The target is the cation tolerance protein CutA.

Target sequence: MADHLLVYITTQNEAEALRIGRAVVESRLAACANVLPAIRSVYWWDGRVVEDGEALLLLKTRAGVLEPLIQAVRELHSYSVPCVTAFPIVGGNPDYLKWVTEETTGGMNSGPGAPPPGAGGS

Starting nanobody, numbered sequentially along the chain: ELQLVESGGGLVQAGGSLTVSCAASGSTSGVYHSGWSRQAPGKERELVAEIAIDDYTKYADTVKGRFTISRDNAKNTLYLQMNSLKPEDTAMYYCAAMRFSVELLDQEVYWGQGTQVTVSG

In silico complex, binder last:
Amino acid sequence: MADHLLVYITTQNEAEALRIGRAVVESRLAACANVLPAIRSVYWWDGRVVEDGEALLLLKTRAGVLEPLIQAVRELHSYSVPCVTAFPIVGGNPDYLKWVTEETTGGMNSGPGAPPPGAGGS
Amino acid sequence: ELQLVESGGGLVQAGGSLTVSCAASGSTSGVYHSGWSRQAPGKERELVAEIAIDDYTKYADTVKGRFTISRDNAKNTLYLQMNSLKPEDTAMYYCAAMRFSVELLDQEVYWGQGTQVTVSG
């Protein structure tokens, strides 16, 4: 199984995507969050196909924290059955992937810390 | 309710070894990160060692190669094996566990009461 993951989350709107993204990054459950503020979703609901506007939240994280990450998203999400799915990152810039690991392994009461040099983010 | 209790501290001569333990009681569900910090008299608390739910570990530079953090999930117990102890390692050692808090929108850190380690030189 891959060591790093892209986690795909749909939310009701951009504000929810940002709120969840900030919380899981601040808690070191994800290294970074990207938000697409407007997507179109088409799906089956109550026997018919519906179309809605939603937002998309993408997280980069390490596999070792996937379970607590999913639980945190479920606790925060407005939907009762939220879309939270993980995709393996099969390769990438090794310095970036190392940064993803580092930003998801620390944070025990260190107080206000300096941001990492050249933070990856996107 | 998660509670943490440290034990195993004491007096040891420089160069010696000691293991401190941290027993967790109550629910450990959702704990994803744990570790040890220490505070010497008149000093700020400093991080010593951390261990994630997948056993990934990190150490402060001052203890690398001498200290080892480990966990026994069957006993809900966290350990810090301290070798080659120095008088500078004298401190109160605290264990901590971290769980996500919806109320805080961040991690919530639970601390134990501490166990004293004194290294005589």

All structures here are computed, as is every verdict on whether a swap helps or harms binding; nothing is measured.

F100R, in the binder's CDR3, leaves the nanobody a weaker predicted binder than the starting design. The swap replaces the hydrophobic ring of Phe100 with a long, positively charged side chain. Neither version can be placed reliably on CutA, so no particular contact accounts for the loss. The starting sequence remains the working design.

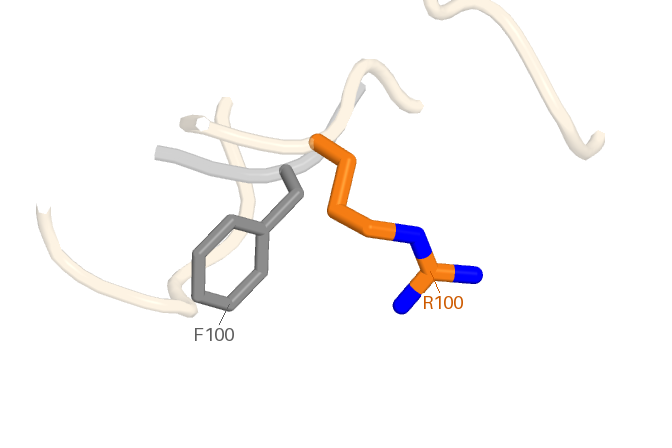
F100R, with the old binder laid onto the new pose, the old side chain gray and the new one orange; target residues, blue in these close-ups, are here too distant to be drawn. In every panel, a dashed line is a polar contact in that particular model; a bond that most other predictions lack is treated as absent in the text.

For the H33L variant, the interface with the target is predicted to bind worse. Leucine takes away the hydrogen-bonding ring of His33 in CDR1 and offers only hydrocarbon in return. A polar group may be useful here, but with both poses uncertain, that is only an inference from the chemistry. His33 stays.

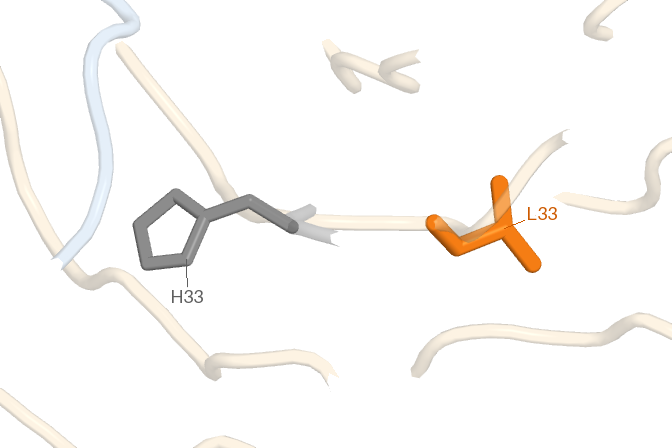
H33L, with the old binder laid onto the new pose and no target residue near enough to draw.

The modelled interaction between the target and the D106F variant suffers. This candidate removes a negative charge from CDR3 and puts a bulky aromatic ring where the short Asp106 was. The binding geometry is unresolved before and after, leaving the cause open. The working design keeps its aspartate.

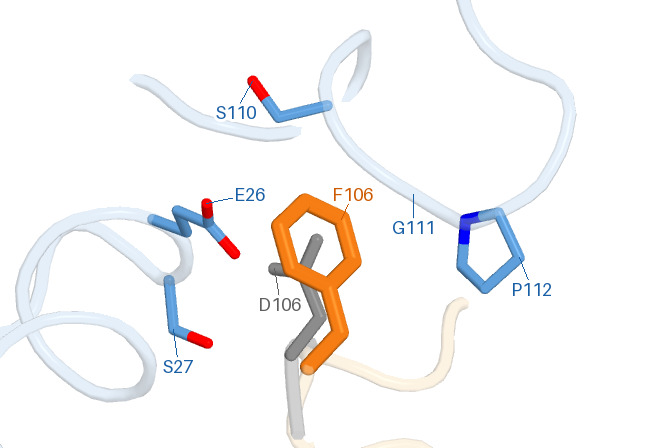
D106F, shown with target residues Glu26, Ser27, Ser110, Gly111 and Pro112.

Introduced into the binder, K58N lowers the predicted affinity. Lys58 in CDR2 gives way to a side chain that is still polar, but shorter and neutral. Without a dependable pose for either design, the loss of charge cannot be told apart from the loss of reach. The swap is dropped.

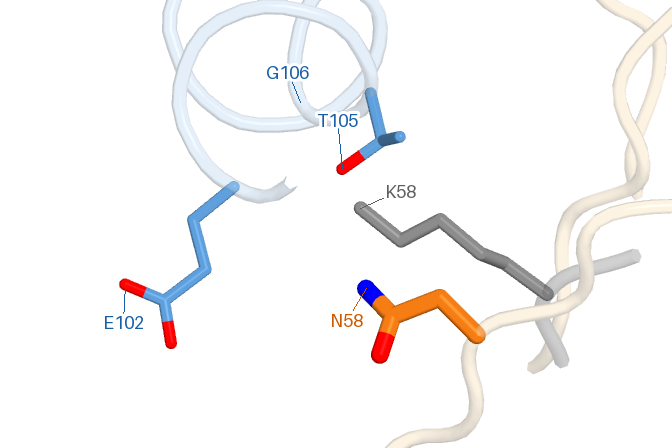
K58N, shown with target residues Glu102, Thr105 and Gly106.

When Y56W is introduced into the working design, computed binding to the target is weakened. This CDR2 position stays aromatic, but loses its hydroxyl and gains a larger, fused ring system. Aromatic character alone seems insufficient, although neither complex is defined well enough to show why. Tyr56 is retained.

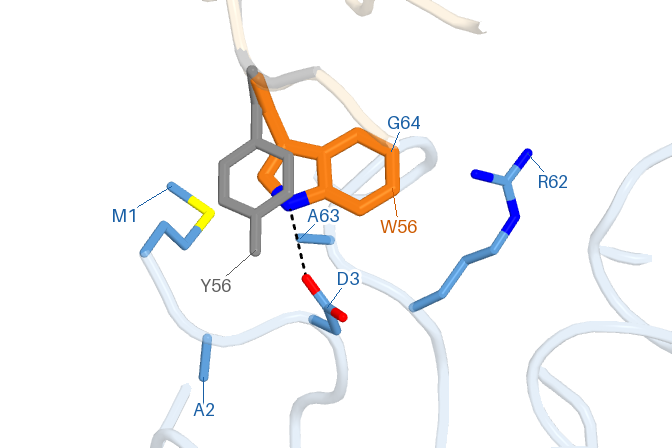
Y56W, with the old binder laid onto the new pose, beside target residues Met1 to Asp3 and Arg62 to Gly64.

Q107Y leaves the nanobody a weaker binder by prediction. In CDR3, the flexible amide side chain of Gln107 becomes a broad, rigid phenol. Both can form hydrogen bonds, so shape may be the difficulty, but neither design has a trustworthy pose against which to check this. The candidate is set aside.

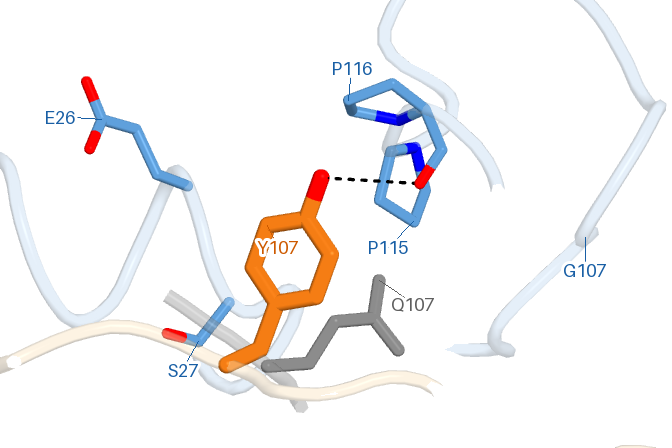
Q107Y, shown with target residues Glu26, Ser27, Gly107, Pro115 and Pro116.

For the Q107I variant, the interface is expected to bind worse than that of the working design. Isoleucine makes the same CDR3 position hydrophobic and adds a branch next to the backbone, which can restrict how a loop bends. The placement on CutA remains uncertain, so contacts offer no explanation. The working design is unchanged.

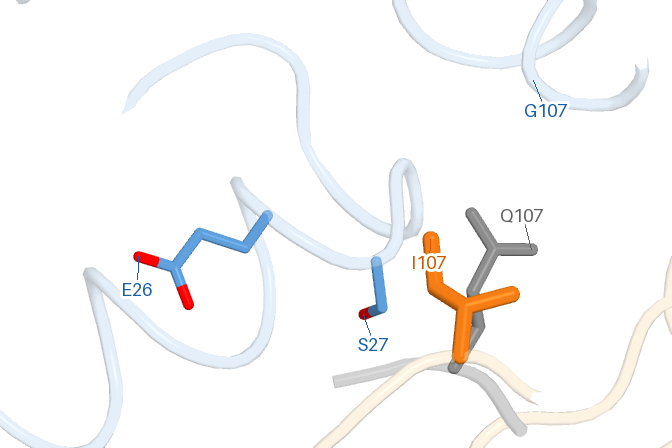
Q107I, shown with target residues Glu26, Ser27 and Gly107.

The predicted interaction between CutA and the F100Q variant suffers. Glutamine puts a neutral, polar side chain in place of the CDR3 phenylalanine. Since arginine also loses here, the missing hydrophobic ring is a more economical explanation than an unwanted charge, though no reliable pose supports it. Phe100 stays.

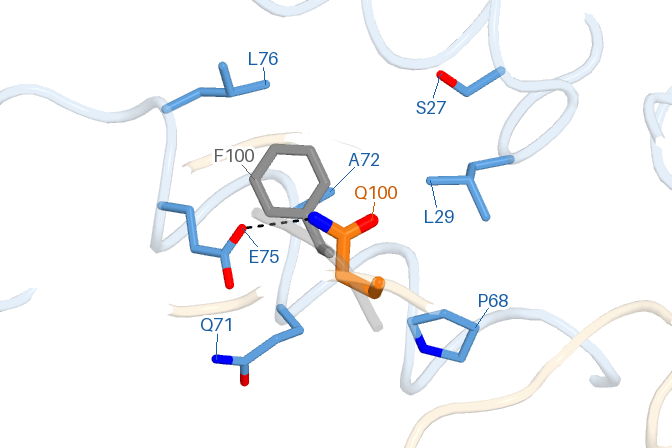
F100Q, shown with target residues Ser27, Leu29, Pro68, Gln71, Ala72, Glu75 and Leu76.

Introduced into the binder, F100M compromises the computed affinity. Methionine preserves the hydrophobic character of Phe100, but trades a flat ring for a flexible chain. This suggests that shape or rigidity matters as well as greasiness, with the caveat that both poses are again unsettled. The swap is not kept.

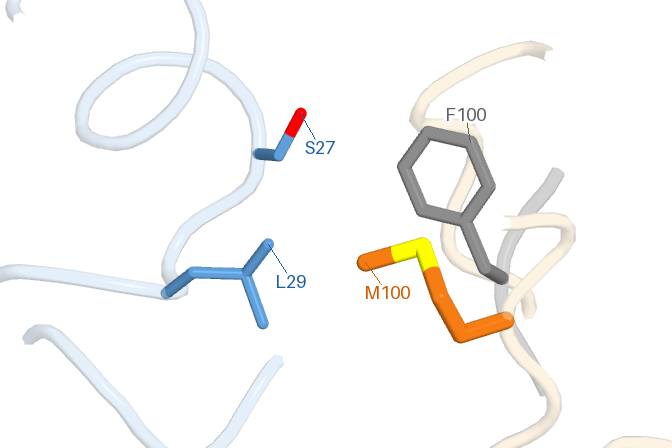
F100M, with the old binder laid onto the new pose, beside target residues Ser27 and Leu29.

When Q107T is introduced into the working design, predicted binding is weakened. Threonine is polar and shorter than Gln107, and like isoleucine it branches at the first side-chain carbon. That shared branch could be unwelcome in this part of CDR3, but there are no dependable contacts to confirm it. The starting sequence is still the working design.

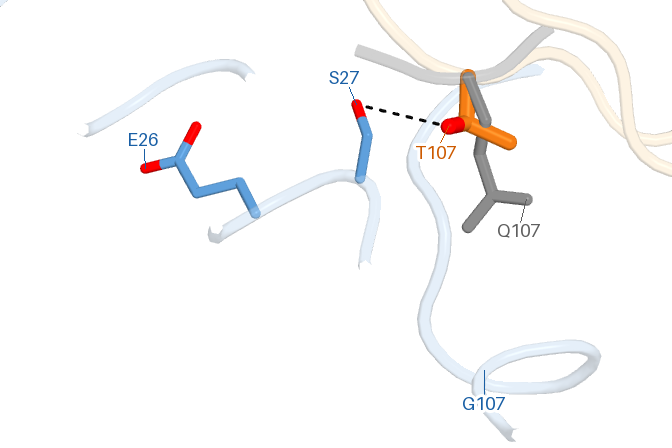
Q107T, shown with target residues Glu26, Ser27 and Gly107.

Q107A leaves the nanobody a far stronger predicted binder. Where the glutamine version has no settled position on CutA, this candidate adopts a credible pose, with its Ala107 resting against Ser27 in a target helix. A plausible reading is that a lone methyl group lets CDR3 lie close to that helix.

Size alone does not order the series, since threonine is smaller than glutamine yet fares worse. A flexible glutamine may be able to bend partly aside in a way that the tyrosine ring and the branched isoleucine and threonine cannot, while alanine has little to accommodate. Q107A is carried into the working design.

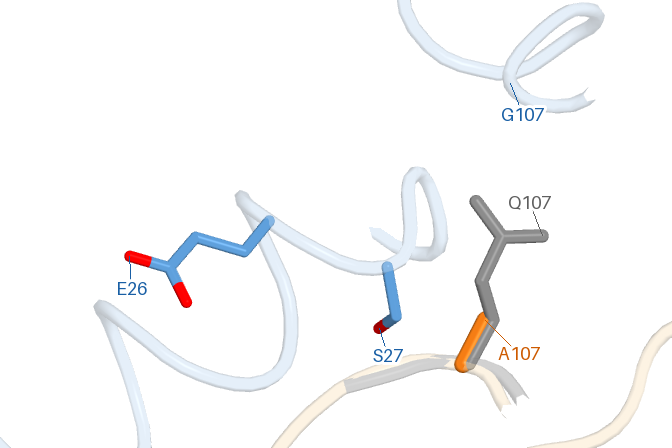
Q107A, shown with target residues Glu26, Ser27 and Gly107.

For the F100Y variant of this new working design, the interface is predicted to bind far worse. Before the swap, the binder's Phe100 nestles among Ala23, Ser27, Leu29, Ala72 and Leu76 of the target, a mostly hydrophobic patch formed largely by helices. With tyrosine, the complex no longer has a reliable pose. The only addition is a hydroxyl, which probably either crowds the patch or would be buried without a good hydrogen-bond partner. A preference for a plain nonpolar ring also fits the earlier losses with arginine, glutamine and methionine. Phe100 is retained.

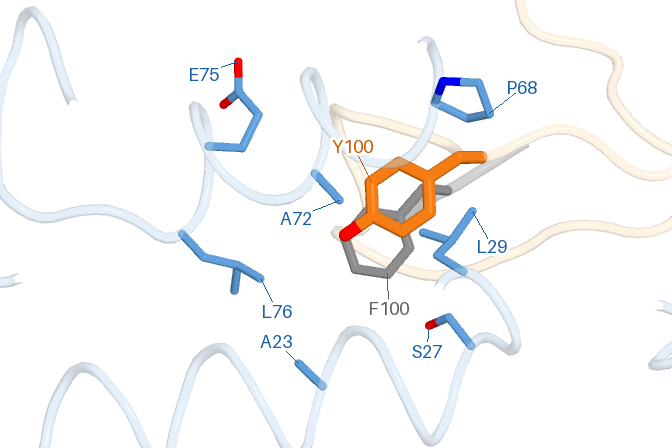
F100Y, shown with target residues Ala23, Ser27, Leu29, Pro68, Ala72, Glu75 and Leu76.

The computed interaction between the target and the I53H variant suffers. Ile53 in CDR2 only grazes the target's Gly64, and histidine makes similarly faint contact with Gly64 and Glu67. So small a change in contacts does not explain the loss. Isoleucine might help to shape its own loop, but that is conjecture. The working design keeps Ile53.

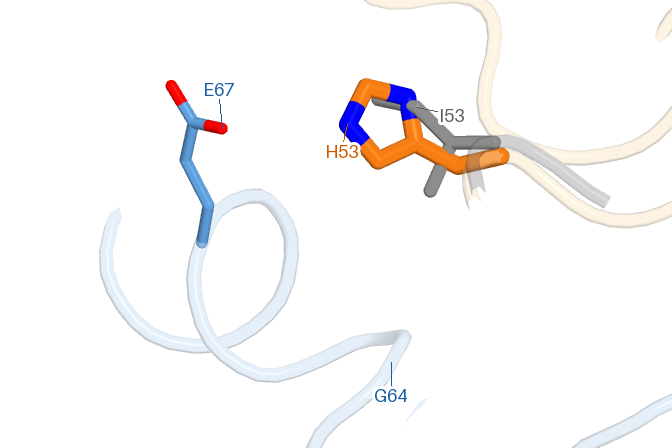
I53H, shown with target residues Gly64 and Glu67.

Introduced into the binder, D54T gives a predicted affinity that is severely compromised. Asp54 in CDR2 forms a salt bridge with Arg62, on a target strand, and lies against the target's Gly64. The threonine variant cannot be placed with confidence. Threonine can hydrogen-bond but has no charge to pair with arginine, so the salt bridge is probably an important anchor for this loop. Asp54 stays.

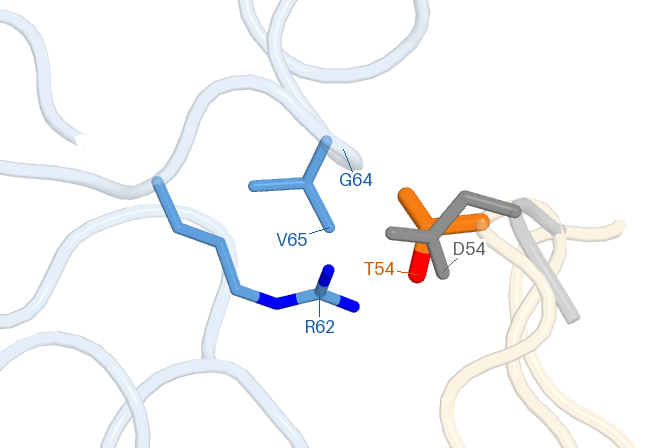
D54T, with the variant laid onto the earlier design's pose, beside target residues Arg62, Gly64 and Val65.

When H33N is introduced into the working design, predicted binding to the target is improved. His33 in CDR1 hydrogen-bonds to the backbone of the target's Thr105 and leans on its Met108. Asn33 gives up those contacts and bonds to the backbone of the neighbouring Gly106 instead. The binder's Glu50, in CDR2, also gains a backbone hydrogen bond and close packing with that same glycine.

The smaller amide may let this target loop settle against both binder residues while preserving a hydrogen-bonding group. Leucine lacks such a group, which is consistent with its loss in the starting design. H33N is carried forward.

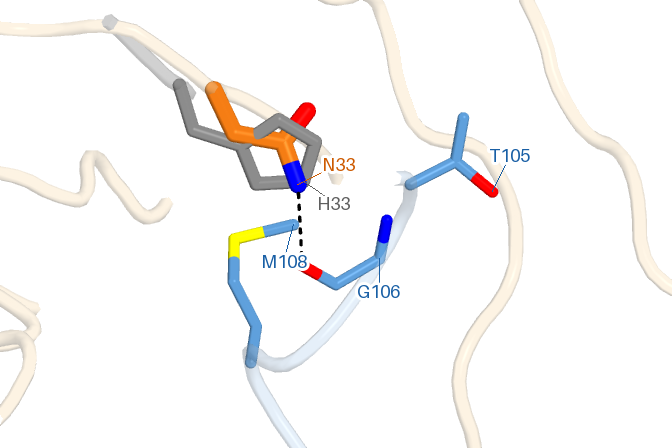
H33N, shown with target residues Thr105, Gly106 and Met108.

The best design overall is H33N/Q107A. It is predicted to bind far better than the start, and its modelled interface carries moderate confidence.

Final sequence: ELQLVESGGGLVQAGGSLTVSCAASGSTSGVYNSGWSRQAPGKERELVAEIAIDDYTKYADTVKGRFTISRDNAKNTLYLQMNSLKPEDTAMYYCAAMRFSVELLDAEVYWGQGTQVTVSG

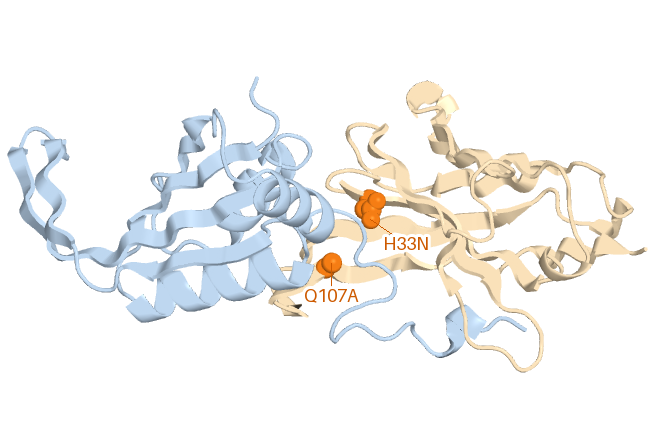
The whole final complex, with CutA pale blue, the nanobody pale orange and the side chains changed by H33N/Q107A as orange spheres.

Against CutA, the predictions favor a binder that combines a hydrophobic anchor, a charge pair and compact side chains at points of close approach. Binder position 100 is best served by phenylalanine, which covers the patch around the target's Leu29, Ala72 and Leu76. Position 54 favors a negatively charged aspartate facing the target's Arg62. Position 107 favors alanine against the target's Ser27, and position 33 a small polar amide that joins the binder's Glu50 in bonding to the backbone of target Gly106.

Other contacts surround these in the final model. The binder's Tyr32 and Asp106 hydrogen-bond to the backbone of target Ser27, its Tyr56 lies against target Thr101 and Thr105, and its Met98 and Val109 meet target Met108. Of these binder positions, only 56 and 106 are varied here. Asp106 sits near the like charge of the target's Glu26, yet replacing it with phenylalanine in the starting design lowers predicted binding.

The predictions argue most strongly against adding a hydroxyl to the binder's Phe100 or trading its Asp54 for neutral threonine. They also disfavor flexible or polar replacements at 100, aromatic or branched side chains at 107, leucine at 33, histidine at 53, tryptophan at 56 and asparagine at 58.